# Substitutions in a minibinder against a HEAT repeat protein

The target was a HEAT repeat domain-containing protein from Gammaproteobacteria.

Target sequence: MIQFFKFHVLRAKLQILSDAETCMPIEIFSLSRKMADFYPSPKIQILYEEFIDNDNAFVRRAMMTAIRFIGGEFAKSNVESVRSLLHDENGWVAYDAIWALSENDLINENDEKVIRKFAIPYQDLELEELSELSVQEANDYRNKMAAEVLCKFASA

Starting binder sequence: MDFSGYSKKERMAMDLLLQEAMNAPKELREAAKEIIRALIKVKAEKGSFDKKDIKKAFSKQRKNLSPENKKILDEVFEVVT

Folding the sequences together gives this model.
Amino acid sequence: MIQFFKFHVLRAKLQILSDAETCMPIEIFSLSRKMADFYPSPKIQILYEEFIDNDNAFVRRAMMTAIRFIGGEFAKSNVESVRSLLHDENGWVAYDAIWALSENDLINENDEKVIRKFAIPYQDLELEELSELSVQEANDYRNKMAAEVLCKFASA
Amino acid sequence: MDFSGYSKKERMAMDLLLQEAMNAPKELREAAKEIIRALIKVKAEKGSFDKKDIKKAFSKQRKNLSPENKKILDEVFEVVT
């Protein structure tokens, strides 16, 4: 009964997010936290399969962030979907995917090759330079995360 | 800004605050920036920051915000702690 209610609330929130034209990051992260709190319910996998490839990048970000929060066996069992989002057209989704793989120690040799394509120059803004989010800033953060991840491999 | 050397929890807090600052209207953006500055200072002085440090930084900025932005900041606090 309670899990049935939580499932439908989460599903409704994801559907609302899928229609959003703008979104504060806290809306994504808060929803992802609630999904992670719903784990280990097996119904979380139903949400994941329904929403992982949603047309709205906010939803894809929410799913990646939830996978990162849950981690463990859930991240391992869904790793191929995470890997597919390394190629995401939205730089923040790709950033989230790189972070999810790295935090869960799931980067393999092929992932490293893909991530290396993003380890290119990026603009590292100072705190005073921050403004409203832009596509350029998303790609810079994706590239920065890629570089950081590869640096760990070189040091290891 | 370089967050290498931050723990998973510290990195989470800094990344969310940074992303809020990039998306927020001026009042909330400036509050998020001041919280980031405060936590960087704590990290430099103590080597780490914890929930108490985060709460202190948030509380200092919270009192100057509109009711709407206080609510948003409270939500950010709940996620990062």

All structures and binding outcomes here were predicted by computation, and none came from an assay.

## 1. D15N

D15N was classed as affinity-reducing in the prediction. In the binder's first helix, D15 had hydrogen-bonded to target Y95 and rested against W99. Asparagine kept the W99 contact but lost the bond, probably because a neutral amide is a weaker acceptor than a carboxylate. Binder R11 also lost its salt bridge to target E148.

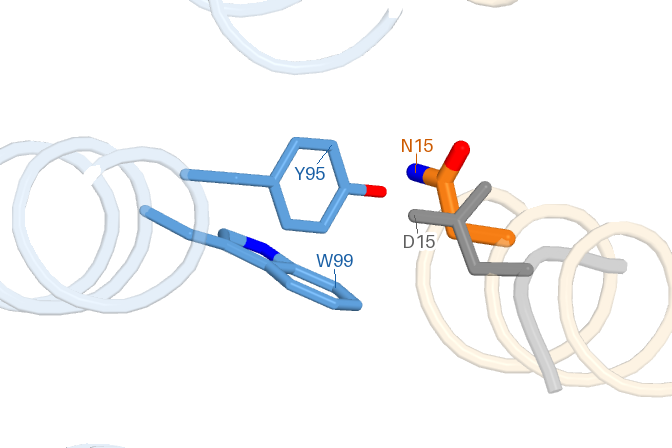
D15N beside target Y95 and W99, with the old side chain gray, the new one orange and the target's residues blue. The close-ups each come from a single predicted structure, whose polar contacts are dashed; a bond that most other predictions lack is treated as absent in the text.

## 2. E75L

On this prediction, E75L would make binding weaker. E75, in the binder's fourth helix, had touched target I26 and hydrogen-bonded to S30. Leucine reached both residues but had no polar group to offer the serine hydroxyl, which likely explained the loss.

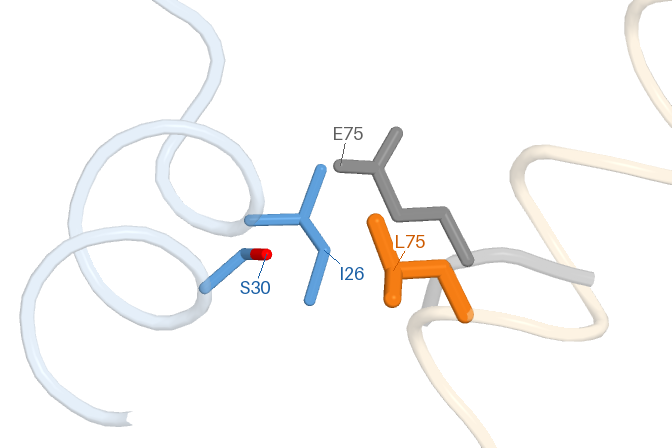
E75L with target I26 and S30.

## 3. E75V

E75V also disfavored binding in the model. The shorter valine kept only the contact with target I26. Both hydrophobic replacements had given up the hydrogen bond to S30, suggesting that the polar end of the glutamate mattered.

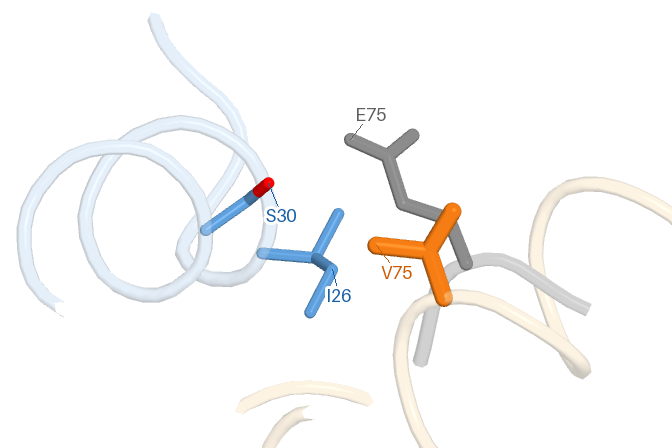
E75V near target I26 and S30.

## 4. A24M

For predicted binding, A24M was strongly detrimental. Binder A24, in the loop after the first helix, had only grazed the target's M24, and with methionine there the complex could not be modelled reliably. The loop may have lacked room for a long side chain, but there were no contacts to confirm that.

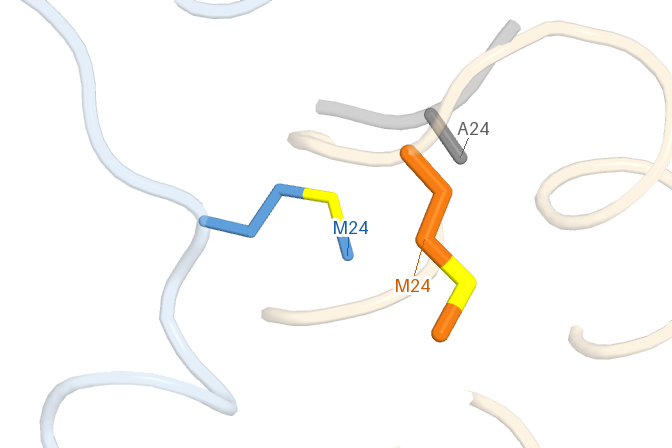
Binder substitution A24M next to the target's own M24.

## 5. M22K

With M22K, binding was expected to be much poorer. Near the end of the first helix, binder M22 had nestled against target W92, L130 and Y141, with a backbone hydrogen bond to L133. The lysine variant had no dependable placement on the target, plausibly because a charge was costly among those aromatic and aliphatic groups.

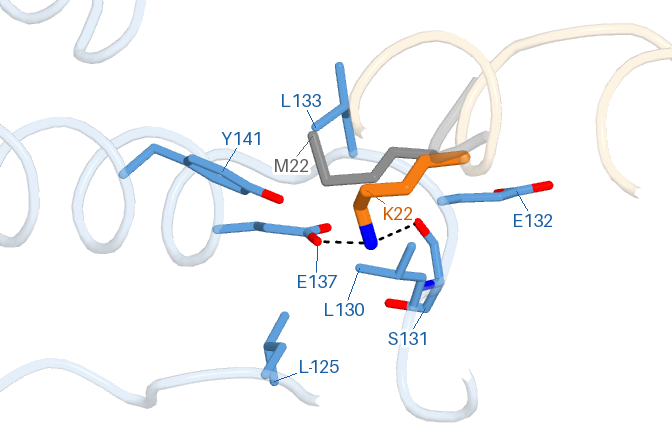
M22K amid target residues including L130, L133 and Y141.

## 6. L16Q

The prediction put L16Q in the affinity-reducing class. Binder L16, midway along the first helix, had covered target P25, I26 and F29. Glutamine retained only F29, and binder M12 lost touch with target F29 and F69. A polar amide seemed a poor match for this greasy patch, despite a new salt bridge from binder K8 to target E103.

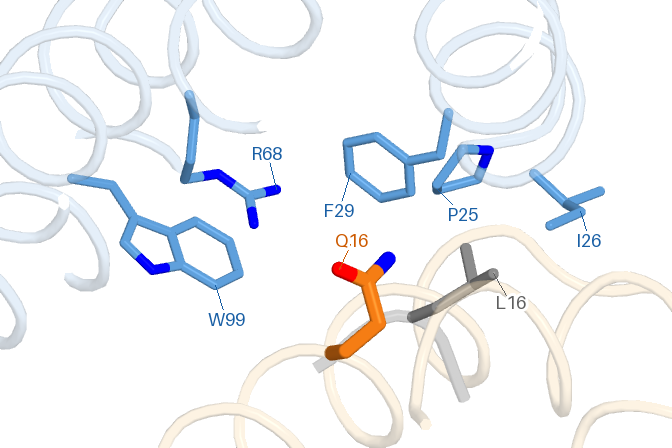
L16Q with target P25, I26, F29, R68 and W99.

## 7. V76I

According to the model, V76I would strengthen binding. Valine and isoleucine both lay against target I26 from the fourth helix, while elsewhere binder R11 gained a contact with target M145. The extra carbon may have filled the space beside I26 more snugly, although the contacts did not clearly explain the gain. V76I was carried into the parent sequence.

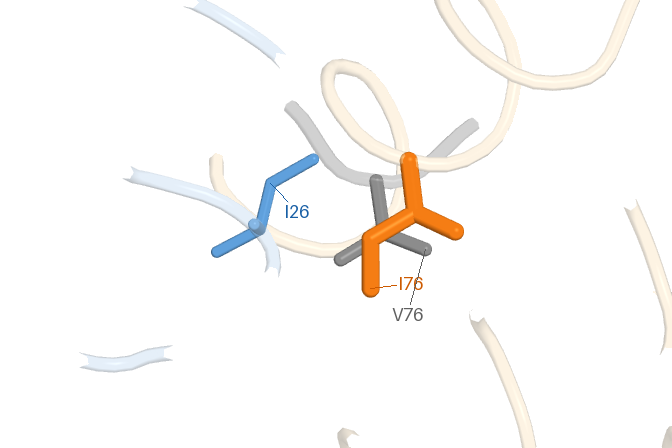
V76I against target I26.

## 8. R11E

R11E strongly disfavored binding in the computed complex. From the first helix, binder R11 had leaned on target W99 and M145 and formed a salt bridge with E148. Glutamate lost that packing and put a negative charge near E148. It paired with target K152 instead, which apparently did not compensate, and binder K8 lost its hold on target E103.

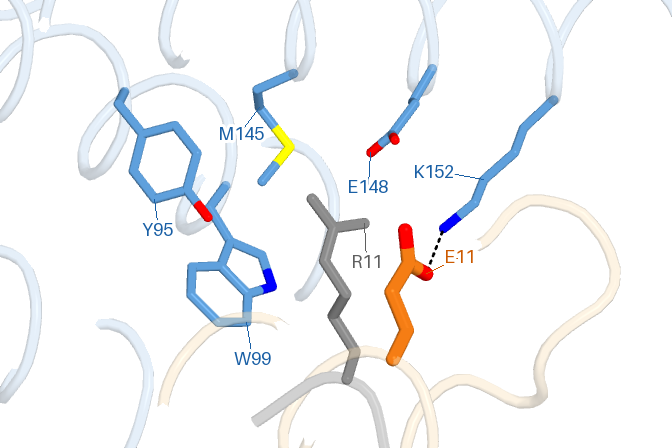
R11E with target W99, M145, E148 and K152.

## 9. E20A

For binding to the target, E20A was predicted to be detrimental. Binder E20, in the first helix, had lain across target P25 and I26 and hydrogen-bonded to the I26 backbone. Alanine kept only its packing against I26, so it may have been too small to cover this surface.

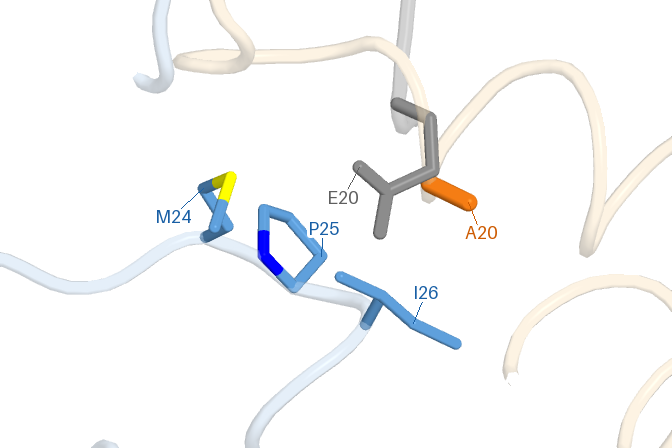
E20A beside target M24, P25 and I26.

## 10. L16P

If L16P were made, the model indicated, binding would likely be far poorer. Like glutamine, proline held on to target F29 but lost P25 and I26. It also lacks the backbone NH needed for helical hydrogen bonding, so distortion of the binder's first helix could have added to the penalty.

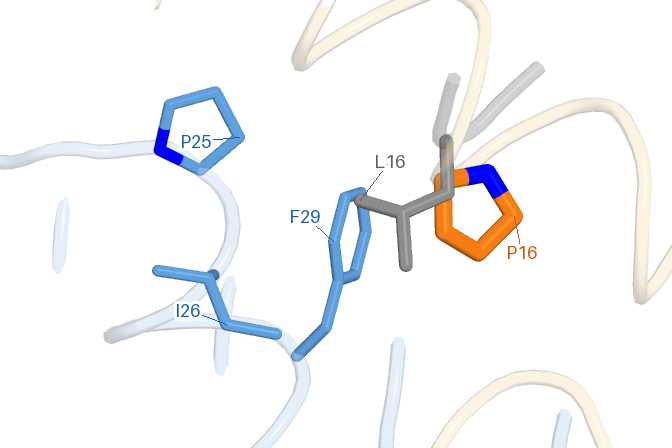
L16P facing target P25, I26 and F29.

## 11. E20M

E20M came out as affinity-enhancing in the prediction. Methionine lost the hydrogen bond to the backbone of target I26 but, unlike alanine, still covered both P25 and I26. Binder N23 also gained a hydrogen bond to the backbone of target C23. Together, the two substitutions suggested that reach and nonpolar surface mattered more here than the glutamate's bond. E20M joined V76I in the parent sequence.

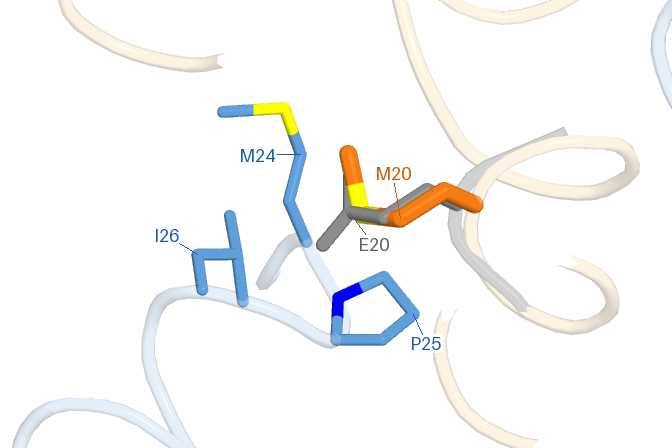
E20M alongside target M24, P25 and I26.

## 12. M22Q

On this prediction, M22Q would make binding much weaker. Binder M22 had been seated against target W92, L130 and Y141, and with glutamine the binder's position became uncertain. Glutamine is uncharged and close to methionine in size, so polarity, more than charge alone, was the likely problem it shared with lysine.

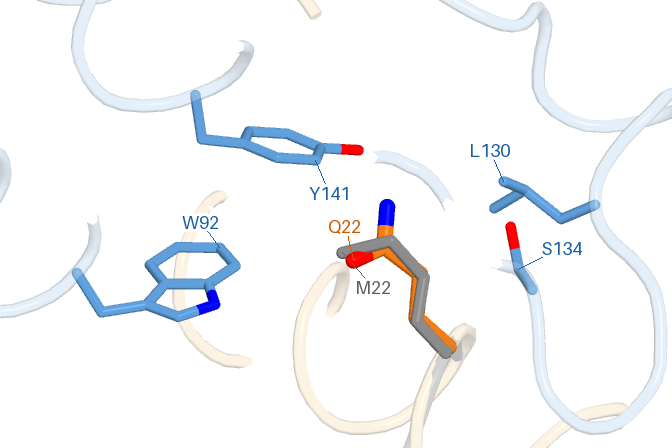
M22Q laid onto the earlier design's pose, with target W92, L130, S134 and Y141.

## 13. L16K

L16K heavily disfavored binding in the model, which found no trustworthy arrangement of the complex. Lysine would have brought a charge to the spot where leucine met target P25, I26 and F29. With the glutamine and proline results, this pointed to a need for a hydrophobic residue that suits a helix.

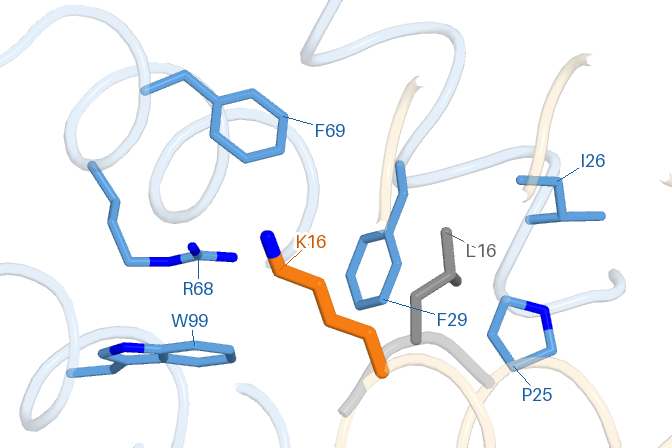
L16K with target residues including P25, I26, F29 and R68.

## 14. R11E

R11E, now made in the parent sequence containing M20, was detrimental to predicted binding. Arginine's contact with target M145 and salt bridge to E148 disappeared, and glutamate only brushed K152. The penalty was smaller than in design 8, but both results fitted a preference for a long, positive side chain near E148.

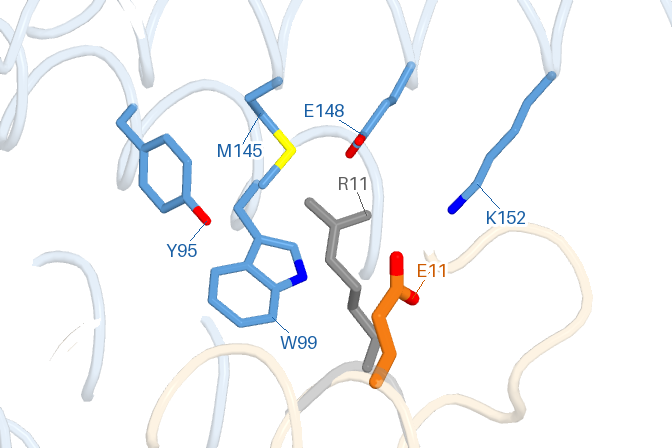
R11E near target M145, E148 and K152.

## 15. I72L

With I72L, binding was expected to be poorer. In the binder's fourth helix, I72 had made only glancing contact with target M24 and I26, whereas leucine settled against M24. The contacts did not explain why this design fared worse.

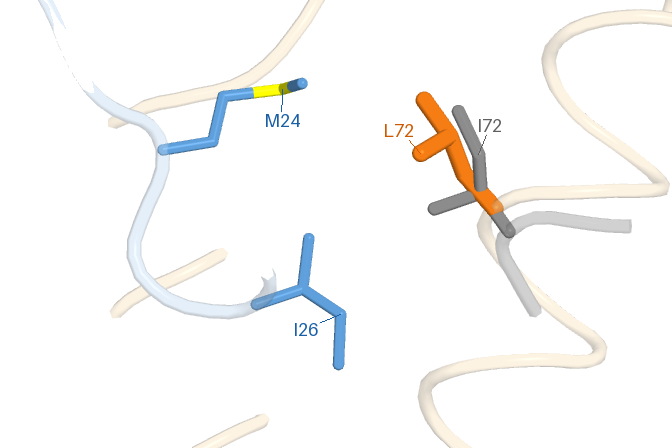
I72L with target M24 and I26.

## 16. R29F

The predicted classification for R29F was strongly affinity-reducing. Binder R29, in the second helix, had run alongside target E132 and formed a salt bridge with it. Phenylalanine met target L130 and S131 instead, and binder K8 lost its contacts with target E103. The new packing seemed a poor trade for charge pairing on this acidic loop.

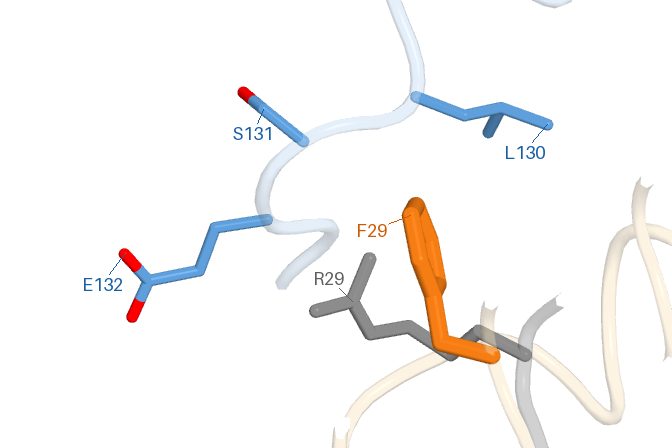
R29F beside target L130, S131 and E132.

## The best design and what the target wants

The best design carried V76I and E20M and was predicted to bind far better than the starting binder.

Final binder sequence: MDFSGYSKKERMAMDLLLQMAMNAPKELREAAKEIIRALIKVKAEKGSFDKKDIKKAFSKQRKNLSPENKKILDEIFEVVT

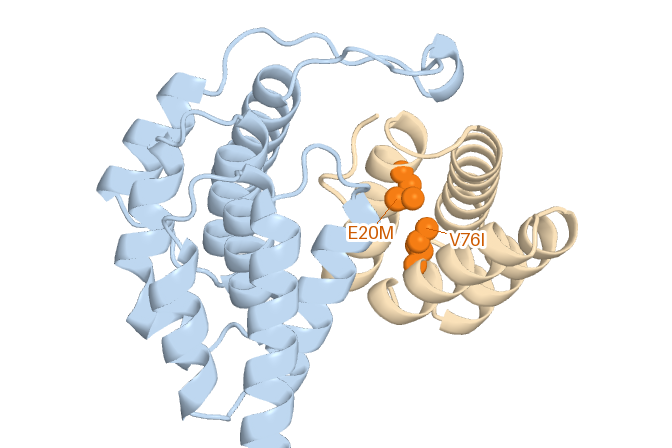
The whole final complex, with the target pale blue, the binder pale orange and the side chains that differ from the start as orange spheres.

The predictions favored hydrophobic side chains on two target surfaces. The patch formed by target P25, I26 and F29 was best served by leucine at binder position 16, methionine at 20 and isoleucine at 76. Target W92, L130 and Y141 were best matched by methionine at binder position 22.

Around these surfaces, the predictions favored specific polar partners: binder D15 for target Y95, binder E75 for target S30, and binder R11 and R29 for target E148 and E132, respectively.

The largest predicted penalties came from polar or charged residues at binder position 22, lysine or proline at 16, methionine at 24, phenylalanine at 29 and, in one parent sequence, glutamate at 11. Glutamine at 16, alanine at 20, leucine at 72 and loss of the hydrogen bonds at 15 and 75 were also disfavored. Overall, the models favored fuller nonpolar coverage around target P25 and I26, with the hydrogen bonds at binder positions 15 and 75 and the salt bridges at 11 and 29 left intact.